# Side-chain replacements in a nanobody against a glutathione transferase

Target, glutathione transferase from Panagrellus redivivus: MSRYTLNYFDFRGRGEPIRLLFKYAGVEFKDVRIQLADWRKIKPTTPTGKLPYLEVDGKILAESGAILRYLARQFKLNGDNELETAYADSTLETYRDFQANMNPYFRAYAGFSKGNVEQLYKDVYIPNRDTAFNHLGAVLAKSKSGFVVDSGVTYADIFIAEHITTLLSLDPSFEKTLPQFVDYQKKVFALTQIKDYIASRKVSKL

Starting nanobody: QVQLQESGGGLVQPGGSLRLSCAASGTDVSLLVMGWYRQAPGKERELVASITLLGITEYAESVEGRFTISRDNVKNTLYLQMNSLKPEDTAMYYCRDMVLGSWGQGTQVTVSS

Co-folded model of the target and the binder:
Amino acid sequence: MSRYTLNYFDFRGRGEPIRLLFKYAGVEFKDVRIQLADWRKIKPTTPTGKLPYLEVDGKILAESGAILRYLARQFKLNGDNELETAYADSTLETYRDFQANMNPYFRAYAGFSKGNVEQLYKDVYIPNRDTAFNHLGAVLAKSKSGFVVDSGVTYADIFIAEHITTLLSLDPSFEKTLPQFVDYQKKVFALTQIKDYIASRKVSKL
Amino acid sequence: QVQLQESGGGLVQPGGSLRLSCAASGTDVSLLVMGWYRQAPGKERELVASITLLGITEYAESVEGRFTISRDNVKNTLYLQMNSLKPEDTAMYYCRDMVLGSWGQGTQVTVSS
């Protein structure tokens, strides 16, 4: 019986960065993939009515951000010192603000909600995208490693690189406008610990 | 950058069917939020059907149950199957990438009684 069981939907979403941390570390986990058709039935049985949650030796850990930070500490993907850990956490939380702010566009584009996708792209998504990647650009420009912190890759890099996969799916201008961040993603995805998983993983629109 | 070409319009009797095609190039149609619009003479263009990234469809009330939007990822083509056509469906039909506002040339559908 695996020490770790991840419970999430059968797509990338908020679960995939967590899967990538396990793959990076070479740590075995049970990857439970819940179908959207089953979600209404399963939702009331979950700790918070949301996915993901992680089971650790039979104990429940909810909230994707908490799960990521817990695993990053376990797998030494949180920088080489206290301040680097804080910078990785700060960069992650700033990026998660972007994810929250663009959510109306994401939901309309995907079909989870109704909405004027053209208006949401121009008025909600683009301003928040540009703010987020100007910030990430400044963080990376100061770094000696080409990752968020000087000592090397952290969970913040893996998280952001994975989300760029989603942006490439839902933002038709991303690669042309922000090619340096496609290059950043490729650098993270070329890491020896995860490159084979990236190449072989199930294709997912989200 | 997206290039769209509509086809499949024509003259049809009331109650008949047509399938419109929208060939896309410059991007993968499966990654787009696409819509079919129509413009009758003297009227504004109106959205008649849309399809999201995950394939969720929406229809104007006037065509619900009669029209079906779909896409073929292999042919990179968006379709509008129009059944039980009425004279009121007579219009120029356009496909559109709803995010970037790209328009095709249009294809005429005429339903004459």

The site included the target's helical Y109, A110, V117, E118, Y121 and S169, and its loop residues G111, F112, K114, P172, K205 and L206. The nanobody met it through all three binding loops, CDR1 to CDR3. Numbering runs sequentially along each chain, with no antibody scheme.

All structures and binding effects were computed from modelled interfaces, and none was measured. Each trial changed nanobody residues in the baseline, the best design up to that point.

## The loops around target Y109 and A110

Trial 1 combined L31E, L54T and M98V. In CDR1, the backbone of L31 hydrogen-bonded to target Y109. In CDR2, L54 shared a backbone hydrogen bond with target A110 and lay against A110, F112 and L206, while M98 in CDR3 grazed target E118. The prediction was that the set greatly weakened binding. No reliable pose emerged. Small, polar threonine may have suited the greasy surroundings of position 54 poorly, though its effect was not isolated.

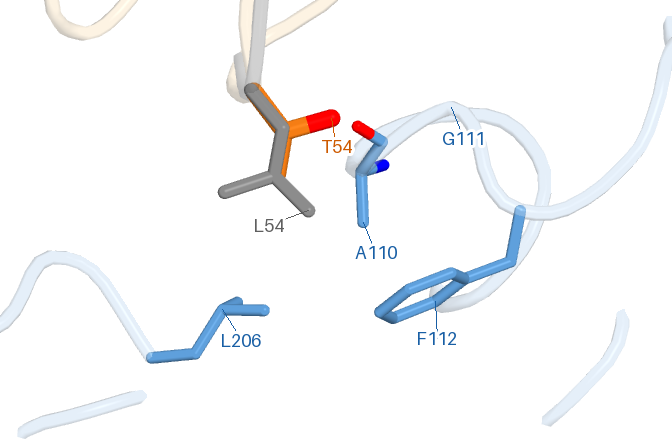
L54T overlaid on the baseline pose near target A110, F112 and L206, with the old side chain gray, the new one orange and target residues blue. In every panel, a dashed line is a polar contact in that particular model; the discussion ignores those that don't recur across predictions.

Trial 2 made L31F, V33T and G101R. L31 had its bond to target Y109, V33 rested on target Y109 and V117, and G101 had no steady partner. Predicted affinity was far lower than the baseline's, and the binder could not be placed with confidence. Threonine would have put a hydroxyl into a nonpolar contact, and arginine added bulk and charge. Either could have contributed.

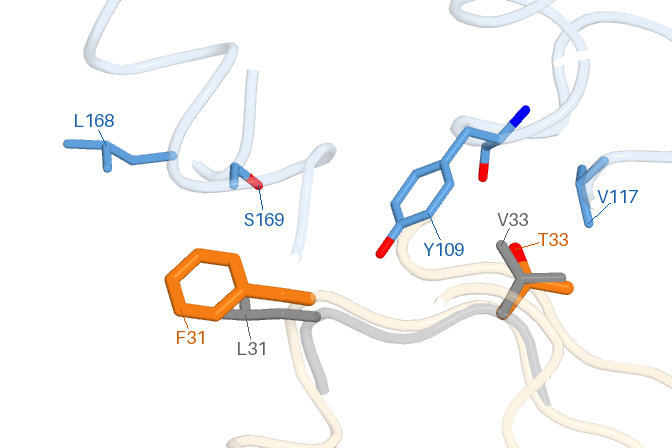
L31F and V33T overlaid on the baseline pose near target Y109, V117 and S169.

Trial 3 paired L31F with E58D. L31 offered only its backbone bond, and E58 in CDR2 leaned on target K114. This variant was modelled as a much stronger binder and became the baseline. F31 kept the bond and added packing against target S169 and K205, while D58 formed a salt bridge with K114. The ring probably covered surface that leucine missed, and the shorter acid apparently placed its charge better, but their shares could not be separated. L31F alone thus seemed unlikely to explain trial 2.

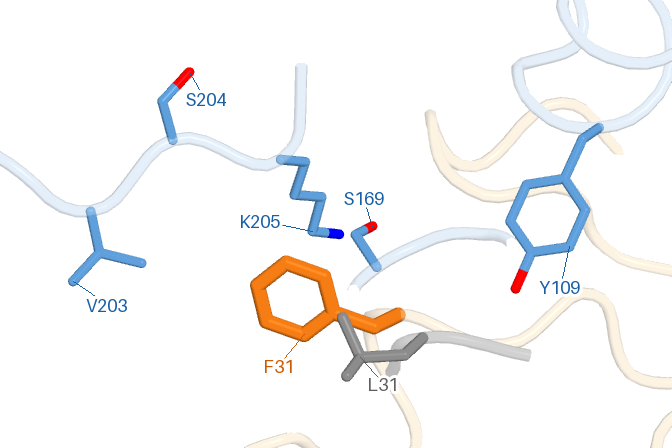
L31F beside target Y109, S169 and K205.

## The edges near target K205 and P172

Trial 4 tested G55D alone, at a CDR2 glycine with no consistent target contact. Predicted binding went up, and D55 was carried forward. The aspartate only brushed target K205. Attraction between their opposite charges was a plausible reason, although no salt bridge appeared.

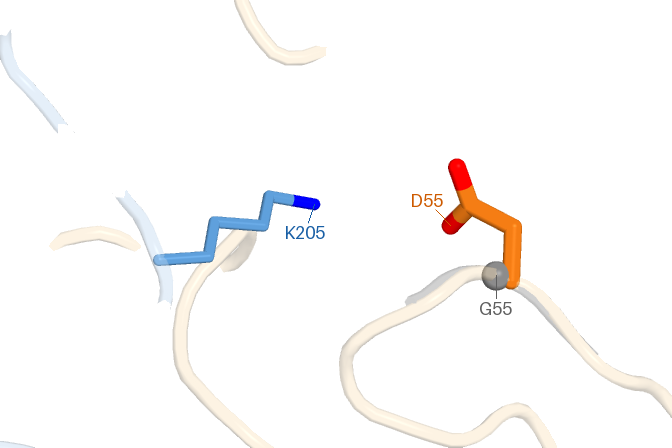
G55D near target K205.

Trial 5 introduced S30Y, D55E and V99W. The backbone of S30 bonded to target K205, D55 brushed the same lysine, and V99 in CDR3 sat among target Y109, Y121 and P172. Together they were predicted to weaken affinity sharply, and the model gave no dependable pose. Tryptophan may have been too large for the space around valine, though the other replacements remained suspects.

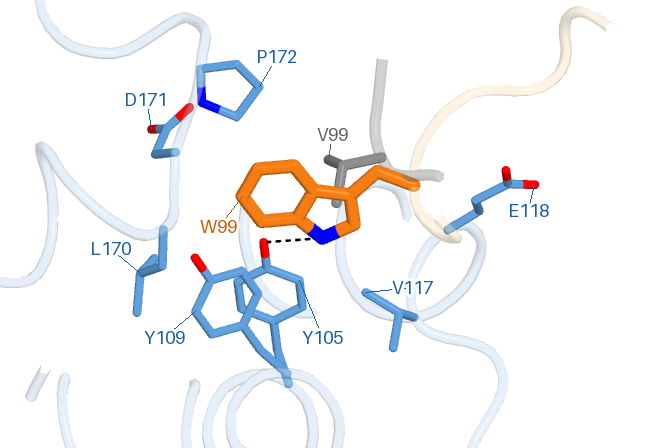
V99W among target Y105, Y109 and P172.

## The CDR2 backbone and its flanking contacts

Trial 6 made T52Y and L53I. T52 hydrogen-bonded to the backbone of target A110 and touched G111. L53 made backbone bonds to target Y109 and K205 and packed against both, as well as A110 and L206. In the model, the pair seemed to hurt binding badly. Y52 reached target A108 but lost the hydrogen bond, I53 lost its bond to Y109, and neighbouring L54 lost both its bond and its packing with A110. A bulky ring beside a side chain branched close to the backbone probably displaced the loop, which a new contact between I56 and target F112 did not offset.

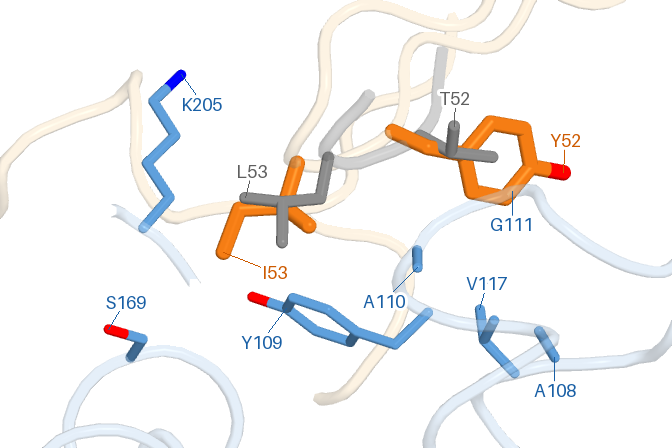
T52Y and L53I beside target A108, Y109, A110 and K205.

Trial 7 combined V33L, L54I and L100I. V33 rested on target Y109 and V117, L54 on target A110, F112 and L206, and L100 on target Y121 and P172. The expectation from modelling was much weaker binding, with no trustworthy pose. All three replacements stayed hydrophobic, which suggested that shape mattered in at least one place.

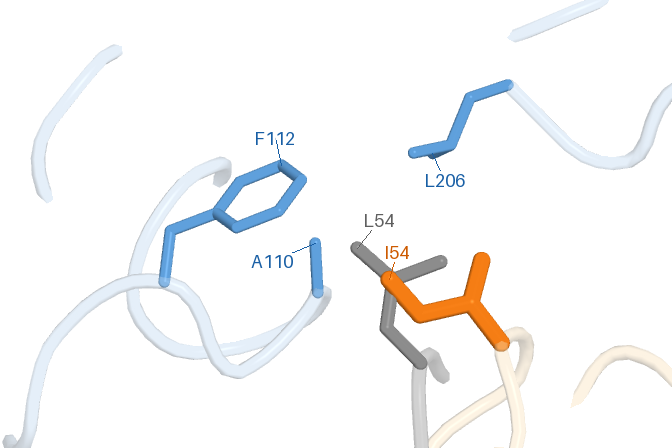
L54I near target A110, F112 and L206.

Trial 8 made F31L, I56S and M98P. F31 covered target S169 and K205, I56 touched target G111, and M98 now lay against target V117. Computed affinity was far below the baseline's, and no convincing pose was found. Leucine had supported a pose in the starting design, so giving up the ring seemed an incomplete explanation. Serine may have removed useful packing, or proline may have bent CDR3.

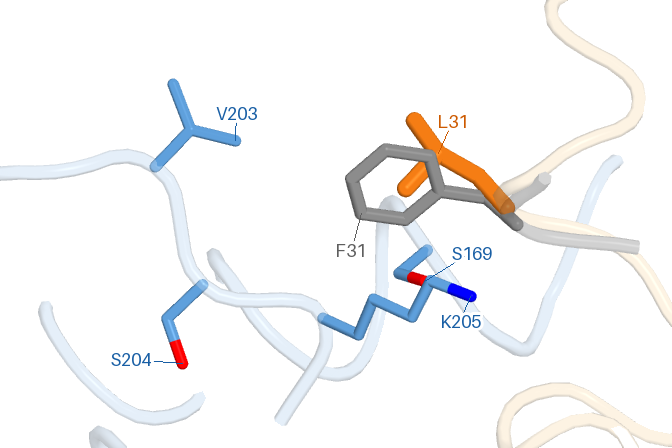
F31L near target S169 and K205.

Trial 9 paired V33G with V99R. Both valines touched target Y109, with V33 also on V117 and V99 on Y121 and P172. The variant was predicted to be a far weaker binder and had no settled pose. Glycine removed one nonpolar side chain and arginine swapped the other for a long, charged one, plausibly stripping the cover from Y109.

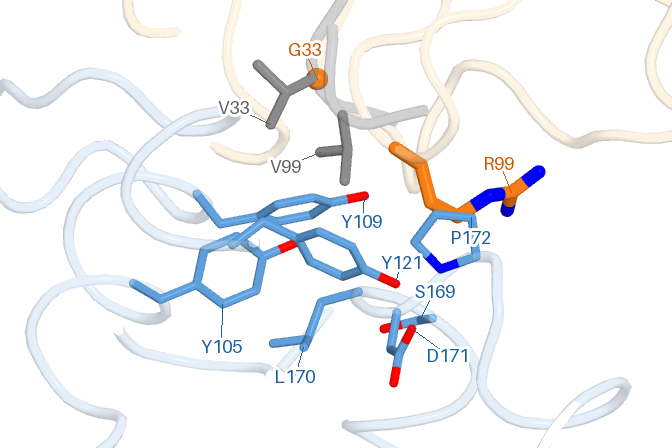
V33G and V99R overlaid on the baseline pose near target Y109, Y121 and P172.

## The rim and CDR3

Trial 10 made L32Y and D55E, at residues that only grazed target Y109 and K205, respectively. Predicted binding went down steeply. Y32 lightly touched target Y109 and P172, E55 still brushed K205, and L100 gained a contact with target S173. These small shifts did not explain the loss.

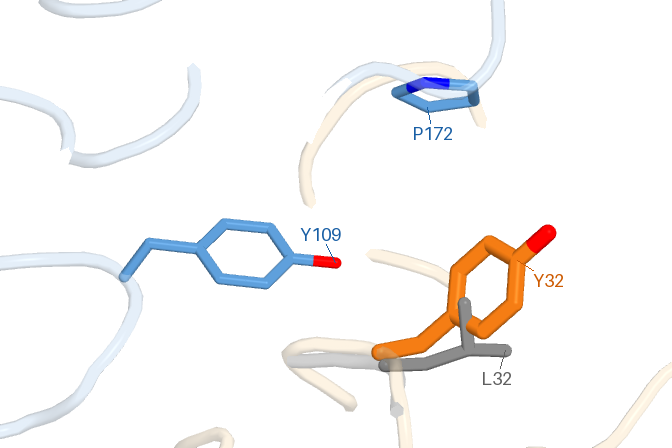
L32Y near target Y109 and P172.

Trial 11 combined T52S, M98E and L100P. T52 bonded to target A110 and touched G111, M98 lay on target V117, and L100 on target Y121 and P172. The set was predicted to improve affinity, and all three entered the baseline. S52 kept the hydrogen bond without the G111 contact, E98 stayed on V117, and P100 retained only P172. The contacts offered no clear reason for the gain. Serine preserved a small hydroxyl group and proline may have stiffened CDR3, but no replacement could be credited alone.

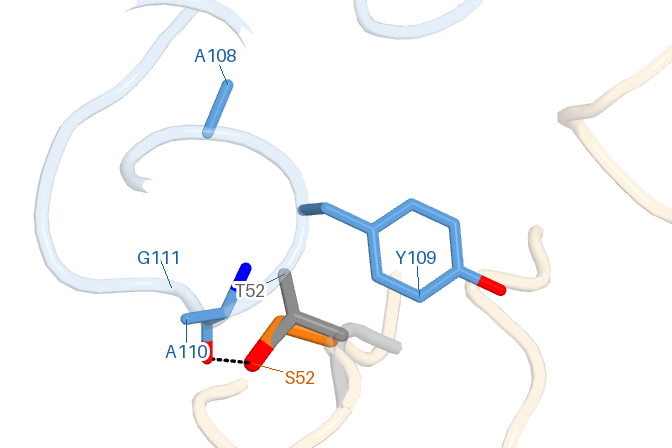
T52S beside target A110 and G111.

Trial 12 introduced F31K, P100Y and G101S. F31 packed against target S169 and K205, P100 touched target P172, and G101 skimmed target E118. These seemed to hurt modelled binding severely. Y100 stayed on P172 and bonded to the backbone of target S173, and S101 bonded to E118, but K31 kept only the backbone bond to Y109. Losing the ring and bringing a positive charge near K205 may have outweighed the new hydrogen bonds.

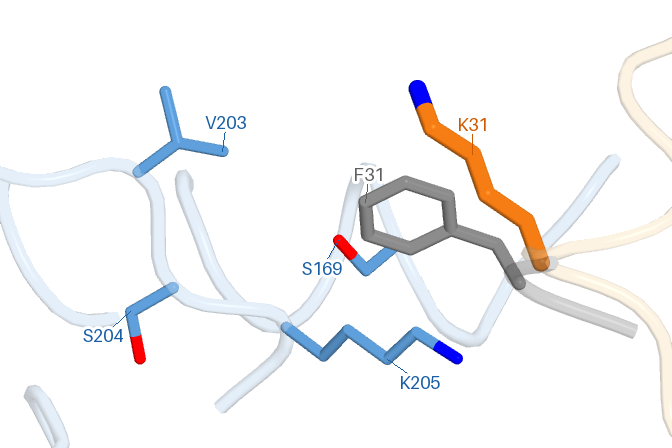
F31K near target S169 and K205.

## The patch spanning target Y109, S169 and L206

Trial 13 made L32F, L53V and E98K. L32 grazed target Y109, L53 bridged target Y109, A110, K205 and L206, and E98 rested on target V117. The forecast was a large loss of binding. F32 had no steady partner, and K98 just reached target E118. V53 lost its backbone bond to Y109 and its packing on A110 and L206. L54 lost its bond to A110, while V99 left Y109 and P100 left P172, although I56 gained target F112. The same two backbone bonds had vanished in trial 6, suggesting that early branching at position 53 disturbed the loop.

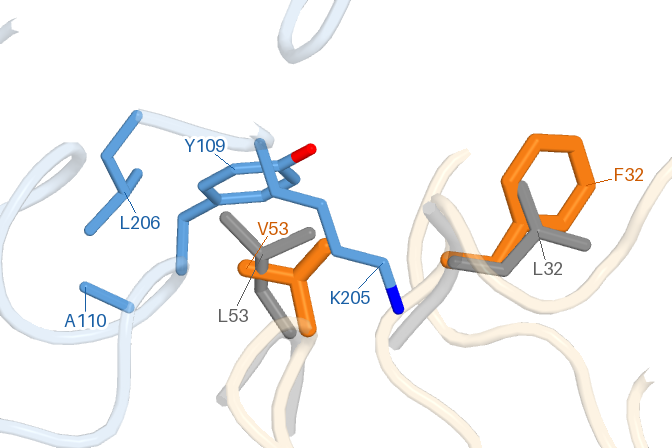
L53V and L32F near target Y109, A110, K205 and L206.

Trial 14 combined L53W, L54I and D58E. The leucines made backbone bonds to target Y109 and A110, respectively, and both touched L206, while D58 paired with target K114. Predicted affinity was lower than the baseline's. W53 kept its bonds and spread onto target F106, S169 and L170, and I56 again reached F112. However, I54 lost its bond and packing with A110, and E58 touched K114 without a salt bridge. The extra packing apparently failed to repay those losses.

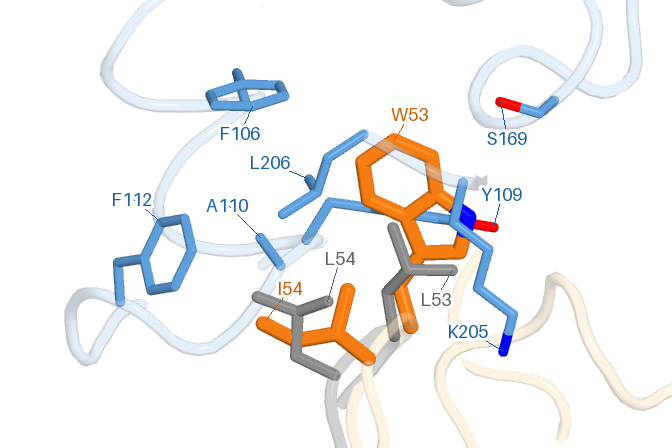
L53W and L54I among target F106, Y109, A110, F112 and L206.

Trial 15 tested V99F alone, where valine nestled among target Y109, V117, Y121 and P172. The variant was computed to be a much weaker binder, without a credible pose. Here the loss belonged to one replacement. Phenylalanine was nonpolar but probably too large, consistent with the tryptophan and arginine variants.

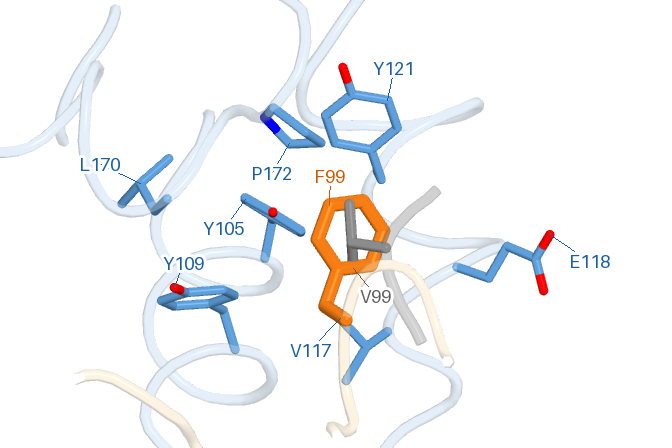
V99F among target Y109, V117, Y121 and P172.

Trial 16 tested F31Y alone, at the ring lying on target S169 and K205. Predicted binding stayed about level, and the baseline kept F31. Y31 preserved that packing and the backbone bond to Y109, although L53 lost contact with target A110 and P100 with target P172. The ring seemed to be what mattered, with no evident benefit from the hydroxyl.

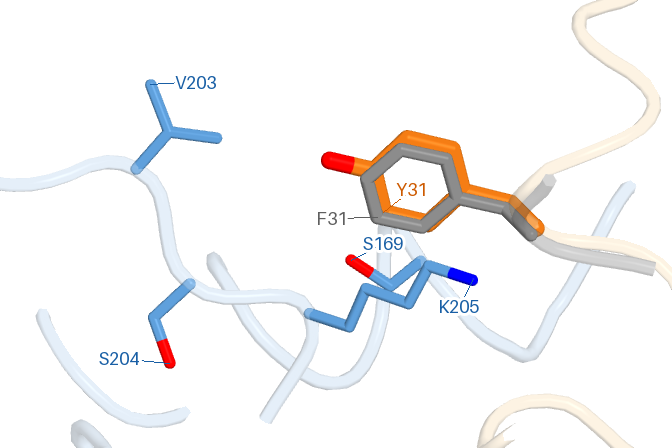
F31Y beside target S169 and K205.

## The whole interface

The best design came from trial 11 and carried L31F, T52S, G55D, E58D, M98E and L100P. It had a confidently modelled interface and was predicted to bind far better than the start.

Its sequence: QVQLQESGGGLVQPGGSLRLSCAASGTDVSFLVMGWYRQAPGKERELVASISLLDITDYAESVEGRFTISRDNVKNTLYLQMNSLKPEDTAMYYCRDEVPGSWGQGTQVTVSS

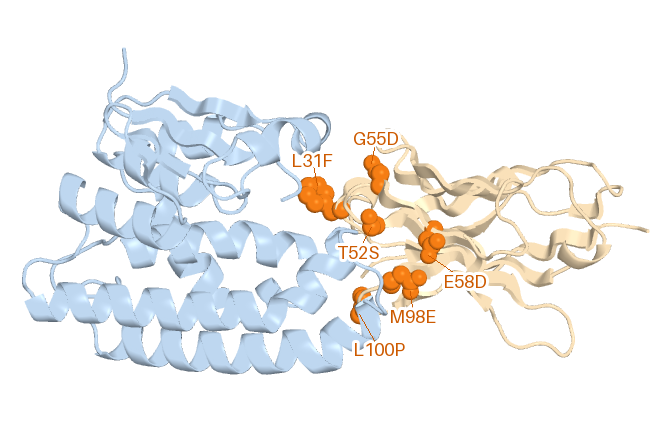
The final complex, with the target pale blue, the nanobody pale orange and side chains that differ from the start as orange spheres.

The predictions favored an aromatic ring at nanobody position 31, against target S169 and K205, and compact valines at 33 and 99 around target Y109. In CDR2 they favored a small hydroxyl side chain at 52 and leucines at 53 and 54, preserving hydrogen bonds to the backbone of target Y109 and A110. Aspartate suited 55 and 58, near target K205 and K114, while nanobody R96 retained its salt bridge to target E118. Glutamate at 98 and proline at 100 were supported only as part of a group.

The clearest thing to avoid was bulk at 99. With less certainty, because the replacements came in combinations, the predictions also disfavored charge at 31, aromatic rings at 32 or 52, early-branching side chains at 53 and 54, and glutamate in place of either aspartate. Added contacts did not make up for losing the CDR2 backbone bonds.